The starting design was a 63-residue minibinder that laid a short strand and two helices against its target, a HEPN domain-containing protein from the DPANN group. The structures and binding effects described here were computed, not measured, and may be mistaken.

Target: MKEIRIVLDRANELIKRADHMFYITYPLIKDNKLIITMAENISNGMSHAMDAILMYERLYKRISIYPEDFNVKMGIFRDSIAKRYNIEKEHINLIRDLKMFLEERKNSGAEFMKNDKYAFFNQKQELKSLGLDRIKQNLNMSKEFIRKVNGILTNVTTRF

Starting binder: REVIDLSDFDPDGSESRSPLDRILRLMARAFDRALGDDDGSDDEAAAARLLELYQELARLARQ

Computed backbone of the complex, before any changes:
């Protein structure tokens, strides 16, 4: 239980950092590299929240032992956990899509920014982009998701 | 990792003082067209143009 709380607290901290960057830091500095930093905090925050539920489900042996591989964890979360807790499909899709975007960026050859938008070409030479409008949408969805996860894990811990 | 910041390049500039400046101005235009939502010209052609211009920029930087 303590390890689960630590992971959940980290998830909450990361989302709060992204929120602060969006509403406070970015308006002051206007550095478009912050778009990527915000995306990273949102992605990692949501992943830690997912991990906290996976750890809880593993503690009570509702799921098998699983590796730390992101794709395996996503499969278990989508197929075994999301229905049980009525987790929105769009939250699951955001975790996958944002992780994929950031992984593709690590291997990009060319990156561009202009105004409030960031873009890069992936290894297939496809243009991928992310702007402040989508960061705001992603941030709001991440807050909804983590609020749901906090509620789930608070209810089960108070029963015991 | 080097990121090309196109914010300072006026796509509507009437005269370029260098081949490098002309390419960067054209890249700014292509970027705006590729990522613009306002006219529905979300445009694979503009993205391809941006890539072409970047490749030309890289060739000029080696000269």
């Amino acid at each position: 239980m303590k390890e689960i709380r630590i992971v959940l607290d980290r998830a909450n901290e990361l989302i709060k950092r992204a929120d602060h960057m969006f509403y406070i830091t970015y308006p002051l500095i206007k550095d478009n590299k912050l778009i990527i930093t915000m995306a990273e905090n949102i992605s990692n925050g949501m992943s830690h929240a997912m991990d906290a539920i996976l750890m809880y489900e593993r503690l009570y042996k509702r799921i098998s032992i699983y590796p730390e591989d992101f794709n395996v964890k996503m499969g278990i979360f989508r197929d075994s956990i999301a229905k049980r807790y009525n987790i929105e499909k769009e939250h699951i899709n955001l975790i996958r899509d944002l992780k994929m975007f950031l992984e593709e960026r690590k291997n990009s050859g060319a990156e561009f920014m202009k105004n409030d938008k960031y873009a890069f070409f992936n290894q297939k030479q496809e243009l991928k982009s992310l702007g402040l409008d989508r960061i705001k949408q992603n941030l709001n969805m991440s807050k909804e998701f983590i609020r749901k996860v906090n509620g789930i894990l608070t209810n089960v811990t108070t029963r015991f | 990792r080097e990121v090309i910041d196109l914010s300072d390049f006026d796509p509507d500039g009437s005269e370029s003082r260098s081949p490098l400046d002309r390419i960067l101005r054209l890249m700014a235009r292509a970027f705006d067209r590729a990522l613009g939502d306002d006219d529905g010209s979300d445009d694979e052609a503009a993205a391809a143009r941006l890539l072409e211009l970047y490749q030309e920029l890289a060739r000029l930087a080696r000269q």

The binder's strand paired with an exposed target strand, with Ile4 and Leu6 making backbone hydrogen bonds to target Glu111 and Met113. At the binder's tip, Arg1 reached the backbone around target Arg105 and formed a salt bridge with Glu111. From the first helix, Phe31 lay across target Phe112 and its neighbours, while Asp32 paired with target Lys114. From the second, Leu50, Leu51 and Tyr54 covered a greasy patch around target Phe112 and Phe121.

Each mutant was made from the template, meaning the best design so far, and compared with it. Changes always refer to binder residues.

## Mutant 1: the tip and both helices

With Arg1Asp, Asp32Tyr, Leu35Phe and Leu51Val, predicted affinity fell sharply. The model could not place the binder reliably, so the new contacts are unknown. The old salt bridges to target Glu111 and Lys114 were no longer possible, which may have contributed.

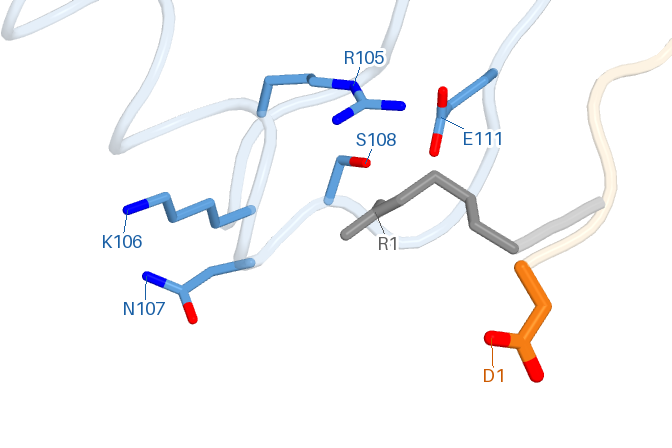
Arg1Asp near target Arg105 and Glu111, with the old side chain gray, the new one orange and target residues blue. In every panel, a dashed line is a polar contact in that particular model; the discussion ignores those that don't recur across predictions.

## Mutant 2: the strand and position 47

Glu2Met, Val3Ile and Ala47Gly left predicted binding about the same. Met2 made backbone hydrogen bonds to target Gly109 and Glu111, and position 3 traded contact with Met113 for Glu111. Against that, Gly47 only grazed target Leu127, and Arg1 lost its bonds to target Ser108.

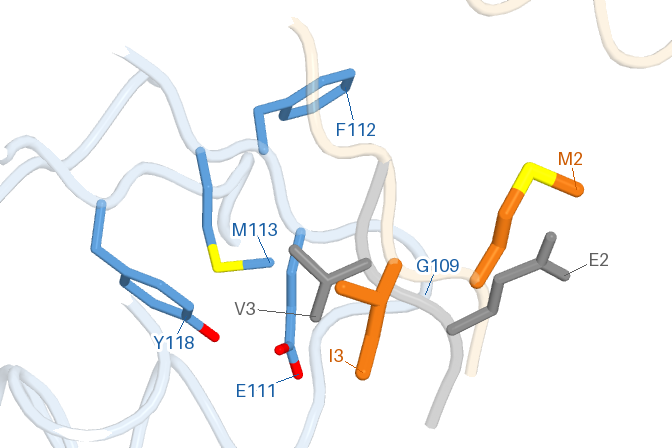
Glu2Met and Val3Ile beside target Gly109, Glu111 and Met113.

## Mutant 3: positions 1, 2, 35 and 51

Arg1Lys, Glu2Gly, Leu35Val and Leu51Glu came out level in the prediction. Lys1 kept none of the arginine's lasting contacts, while Val35 added one with target Leu127. Glu51 still lay against target Phe121 and Gln125, perhaps using the hydrocarbon stem of its side chain.

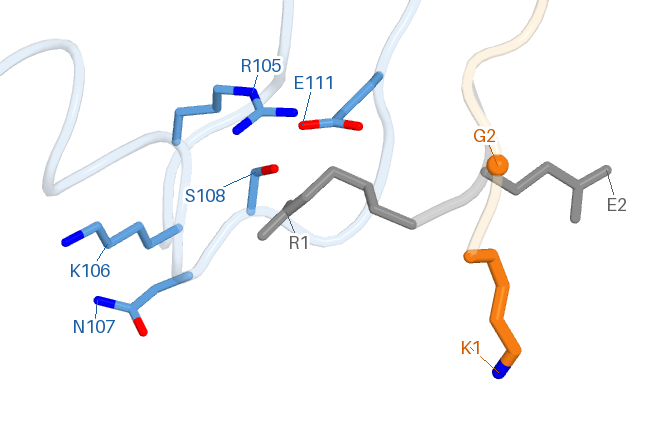
Arg1Lys and Glu2Gly near target Arg105, Ser108 and Glu111.

## Mutant 4: positions 34, 50 and 54

The mutant carrying Ala34Met, Leu50Thr and Tyr54Val was expected to be a much weaker binder. No dependable pose emerged. Leu50 had covered target Phe121, and Tyr54 had covered Ala110 and Phe112, so shrinking both plausibly stripped away hydrophobic contact. Crowding by the larger Met34 is another possibility.

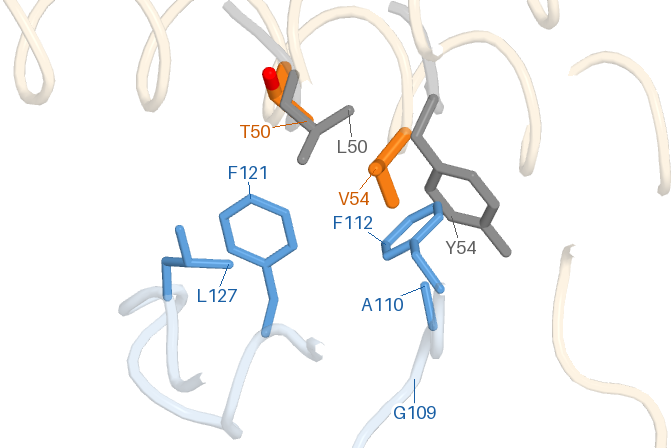
Tyr54Val and Leu50Thr by target Ala110, Phe112 and Phe121.

## Mutant 5: positions 4 and 46

Ile4Phe and Ala46Gly were predicted to strengthen binding, and became part of the template. Phe4 kept the strand's backbone bonds and spread over target Ala110 as well as Phe112. Arg1 shifted from target Lys106 toward Gly109 and Ala110. Position 46 stayed clear of the target, making the larger aromatic side chain the likelier cause.

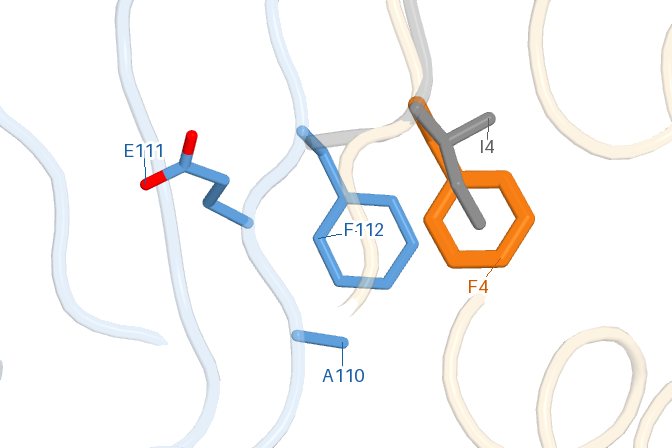
Ile4Phe beside target Ala110, Glu111 and Phe112.

## Mutant 6: position 5 and the second helix

Asp5Glu, Leu50Phe and Leu51Ile came out behind in the prediction. Glu5 leaned on target Met113 and Phe50 kept the leucine's partners, but Ile51 missed target Gln125. The binder also lost contact with target Ala110 and between its Ala47 and target Leu127, suggesting a poorer fit despite gains elsewhere.

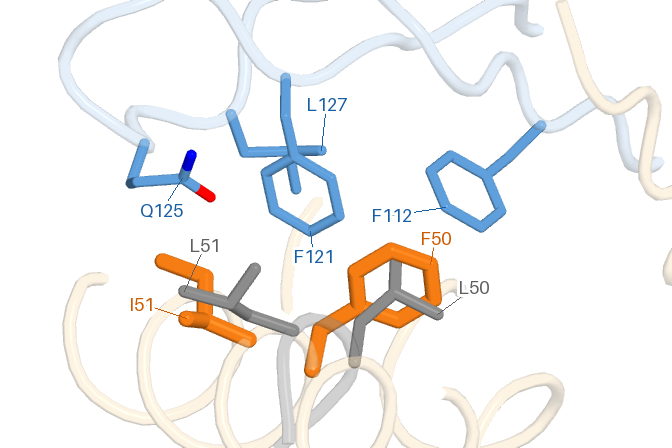
Leu50Phe and Leu51Ile against target Phe112, Phe121, Gln125 and Leu127.

## Mutant 7: positions 5, 6, 28 and 31

Asp5Ala, Leu6Asn, Ala28Val and Phe31Tyr made the design far less likely to bind, by the model. Its placement was too uncertain to read contacts from. Leu6, Ala28 and Phe31 had all rested against target Lys114, so added polarity or bulk may have disrupted that cluster.

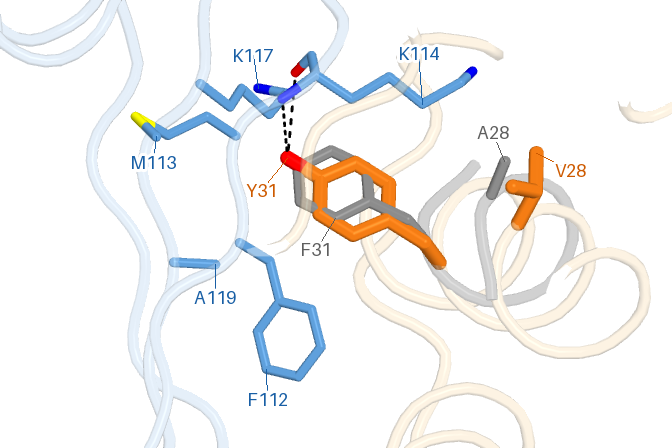
Phe31Tyr and Ala28Val near target Phe112, Lys114 and Lys117.

## Mutant 8: positions 7 and 40

Predicted affinity held steady with Ser7Glu and Gly40Asp. Where serine had only brushed the target, Glu7 hydrogen-bonded to the backbone of Asn115, and the binder's Leu6 reached target Phe112. Asp40 found no partner. The added contacts brought no clear benefit.

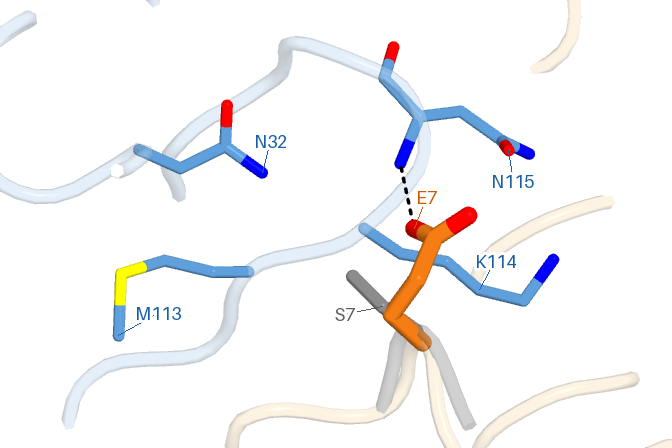
Ser7Glu near target Asn32, Lys114 and Asn115.

## Mutant 9: positions 7, 11 and 42

Ser7Glu, Pro11Gly and Asp42Ile raised predicted affinity, and all were carried forward. Glu7 behaved as in mutant 8, which points to the other changes. Ile42 gave a previously unengaged loop position a hydrophobic contact with target Leu127. Gly11 touched nothing, but its flexibility may have helped the binder's Asp10 form a new salt bridge with target Lys114.

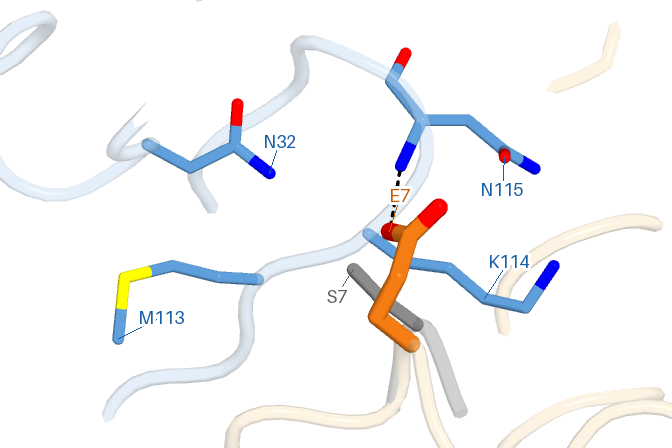
Ser7Glu alongside target Met113, Lys114 and Asn115.

## Mutant 10: positions 1, 7, 42 and 51

Arg1Leu, Glu7Asp, Ile42Glu and Leu51Glu were predicted to weaken binding greatly. Leu1 lost the hydrogen bond to target Arg105, and both Glu42 and the binder's Leu50 parted from target Leu127. Asp7 gained contacts, and Glu51 had been tolerated in mutant 3, so the tip and the uncovered Leu127 are the likelier culprits.

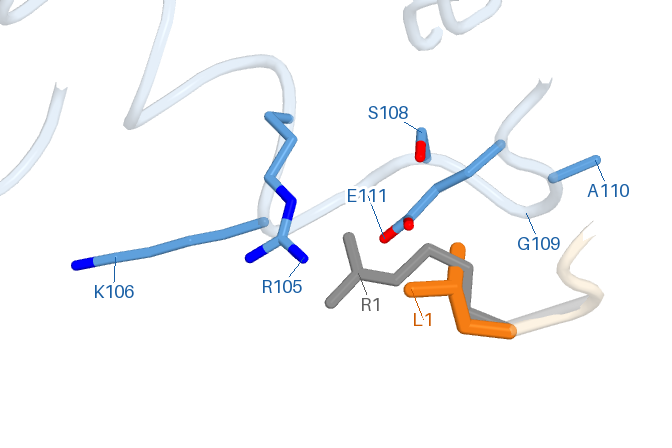
Arg1Leu near target Arg105, Gly109, Ala110 and Glu111.

## Mutant 11: positions 1 and 2

Arg1Lys with Glu2Met made no real difference to the prediction. Lys1 kept the bond to target Arg105's backbone and formed a salt bridge with Glu111, though the binder's contact with target Ala110 was lost. Met2 made the same backbone bonds as glutamate, as befits a pairing that needs no particular side chain.

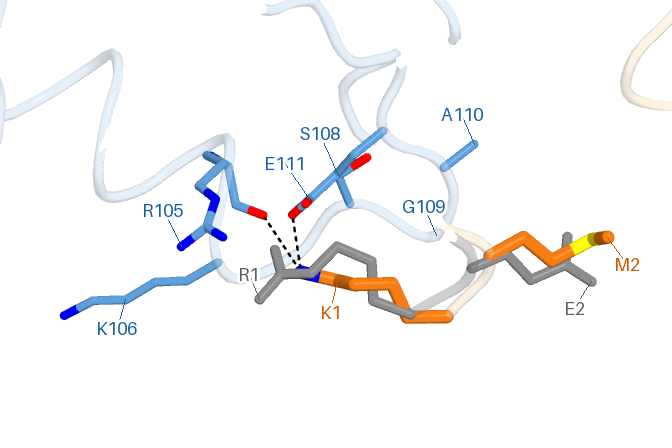
Arg1Lys and Glu2Met near target Arg105, Gly109 and Glu111.

## Mutant 12: positions 4, 31, 32 and 55

Phe4Ile, Phe31Tyr, Asp32Ser and Gln55Glu finished far behind in the prediction. Ile4 gave up target Ala110, and Tyr31 retained only Phe112, losing Met113, Lys114 and Lys117. Ser32 lost both the salt bridge to target Lys114 and a bond to Asn115, while Glu55 touched nothing. The first helix appeared to have lost much of its grip.

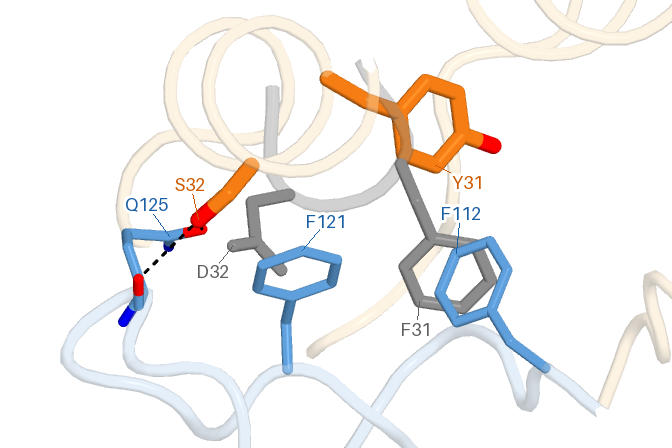
Phe31Tyr and Asp32Ser, with the old binder laid onto the new pose and target Phe112, Phe121 and Gln125 drawn.

## Mutant 13: positions 1, 50 and 51

Predicted affinity dropped steeply with Arg1Gln, Leu50Trp and Leu51Asn. Gln1 still hydrogen-bonded to the target but lacked a charge. Trp50 kept the leucine's partners, Asn51 lost target Gln125, and the binder's Ala47 left target Leu127. As in mutant 6, a bulky ring at position 50 may have displaced the helix, though the contacts hardly explain so large a fall.

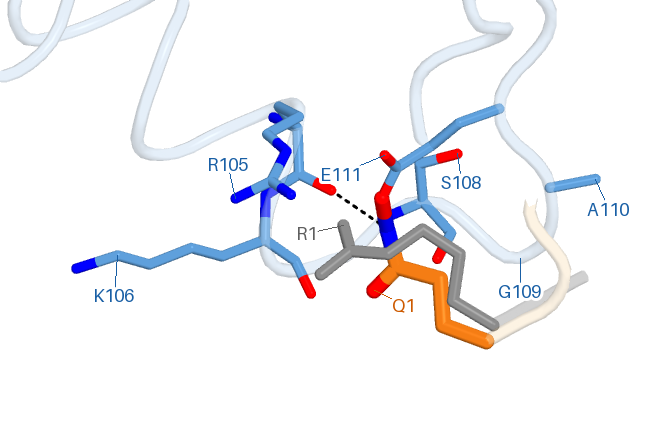
Arg1Gln near target Arg105, Ser108 and Glu111.

## Mutant 14: positions 2, 3, 8 and 57

The design with Glu2Met, Val3Thr, Asp8Pro and Leu57Tyr was expected to be a stronger binder, and became the template. Threonine, branched like valine but bearing a hydroxyl, kept the contact with target Glu111 and added a hydrogen bond. Met2 had appeared in neutral mutants before. Pro8 and Tyr57 stayed off the target but could have steadied the fold, so Thr3 cannot take sole credit.

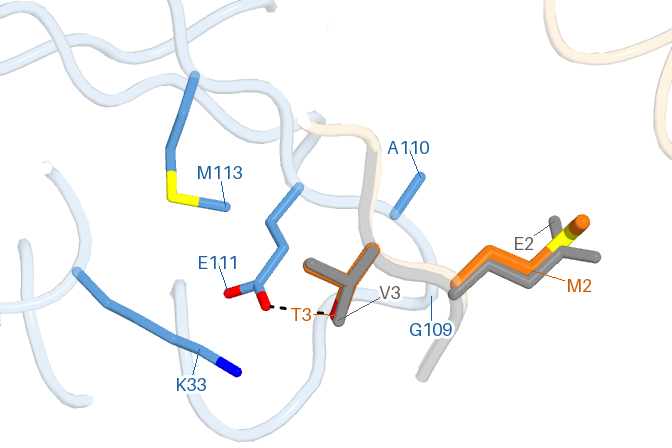
Glu2Met and Val3Thr beside target Gly109, Ala110 and Glu111.

## Mutant 15: positions 13, 40 and 53

Gly13Pro, Gly40Asp and Leu53Ala neither raised nor lowered predicted affinity appreciably. Positions 13 and 53 lay away from the interface. Asp40 now formed a salt bridge with target Arg134, but such pairs at an exposed edge often earn little, because water competes for both charges.

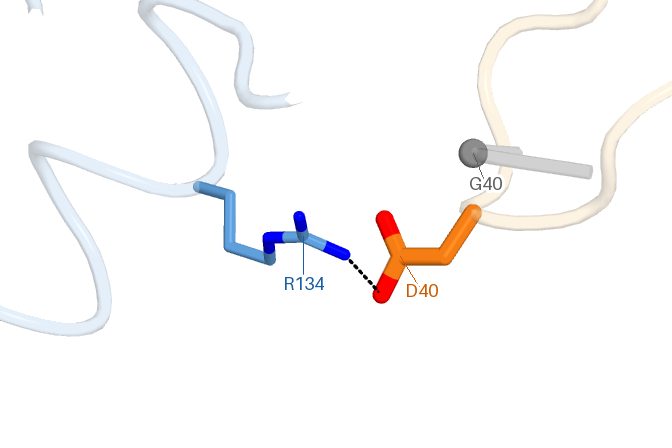
Gly40Asp beside target Arg134.

## Mutant 16: positions 6, 10, 35 and 51

By the model, Leu6Gln, Asp10Ala, Leu35Tyr and Leu51Ser left the design much less likely to bind. Gln6 lost the leucine's contacts, including its backbone bond to target Met113. Ala10 gave up the salt bridge to target Lys114, and Ser51 lost Gln125. Tyr35 gained a hydrogen bond to target Ser129, apparently too little to compensate.

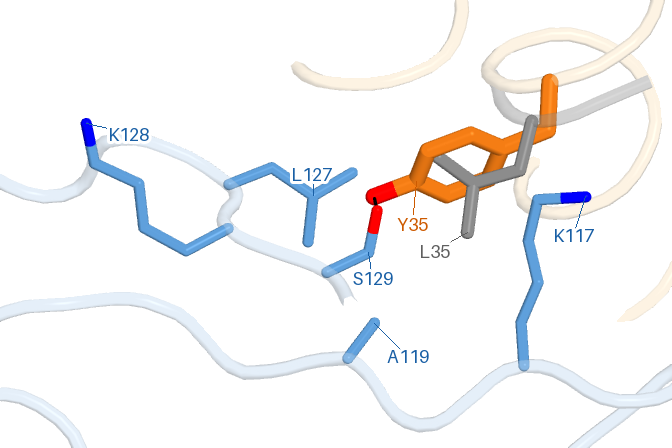
Leu35Tyr near target Lys117, Leu127 and Ser129.

## Mutant 17: positions 10, 17 and 40

The prediction was essentially unchanged by Asp10Ser, Arg17Thr and Gly40Asp. Ser10 lost the salt bridge to target Lys114, Thr17 stayed off the target, and Asp40 again paired with target Arg134. Asp10's bridge therefore looked dispensable, unless new contacts with Arg134 masked its loss.

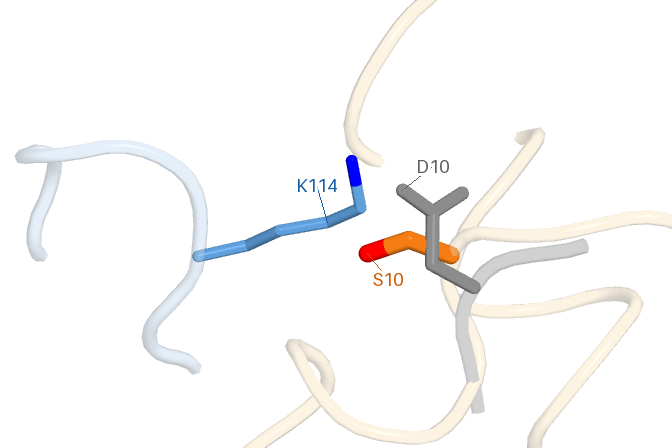
Asp10Ser beside target Lys114.

## Mutant 18: positions 6 and 10

Leu6Lys and Asp10Tyr were predicted to weaken binding. Tyr10 still touched target Lys114, without the salt bridge. Lys6 lost target Phe112, Lys114 and the backbone bond to Met113, and the binder's Glu7 let go of target Asn115. Since position 10 had tolerated serine, losing the hydrophobic leucine probably mattered more.

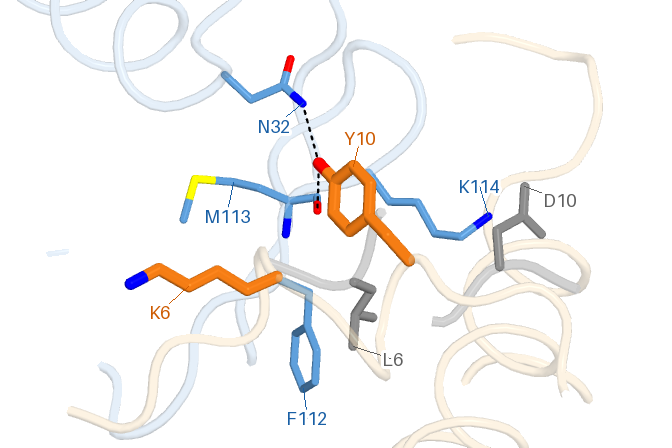
Asp10Tyr and Leu6Lys near target Phe112, Met113 and Lys114.

## Mutant 19: positions 1, 6, 10 and 50

Arg1Lys, Leu6Ala, Asp10Gln and Leu50His came out well behind in the prediction. Lys1 and Gln10 lost their predecessors' salt bridges. Ala6 kept its backbone bond but no longer reached target Phe112, and His50 lost target Leu127. Earlier tolerance at positions 1 and 10 suggests that the two leucines were the costlier losses.

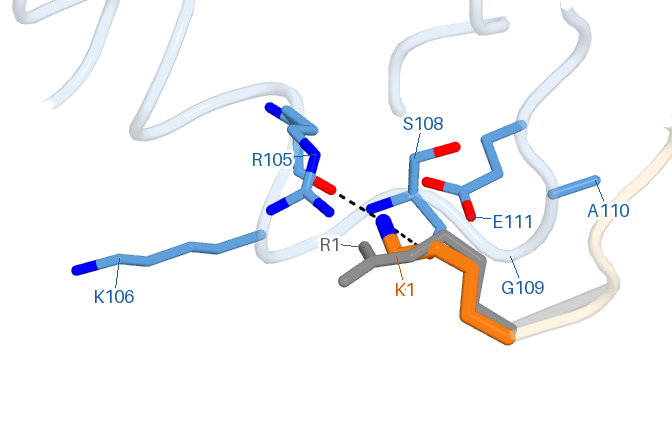
Arg1Lys near target Arg105, Ser108 and Glu111.

## What the predictions favor

The best design was mutant 14, predicted to bind far better than the start and modelled with a confident interface. It carried Glu2Met, Val3Thr, Ile4Phe, Ser7Glu, Asp8Pro, Pro11Gly, Asp42Ile, Ala46Gly and Leu57Tyr.

Final binder: RMTFDLEPFDGDGSESRSPLDRILRLMARAFDRALGDDDGSIDEAGAARLLELYQEYARLARQ

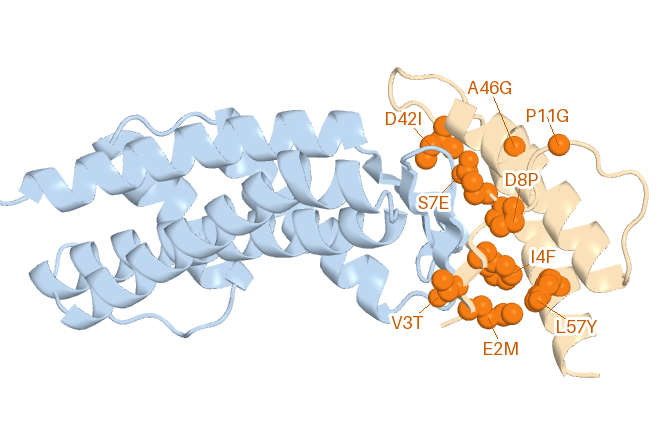
The final complex, with the target pale blue, the binder pale orange and side chains that differ from the start as orange spheres.

The predictions favored a binder strand paired with target Gly109 to Met113, backed by hydrophobic cover for target Phe112, Phe121 and Leu127. On the binder, that meant phenylalanine at 4 and 31, leucine at 6 and 50, isoleucine at 42 and tyrosine at 54. Around this core, the favored residues were arginine or lysine at 1 and threonine at 3, near target Glu111, and aspartate at 32, facing Lys114.

Positions 2 and 10 were more forgiving, position 51 gave mixed results, and an extra salt bridge to target Arg134 brought no evident gain. The changes to avoid were polar or small residues at 6, bulky or polar ones at 50, tyrosine at 31, and loss of the positive charge at 1. Every mutant combined changes, so these preferences remain inferences about individual positions.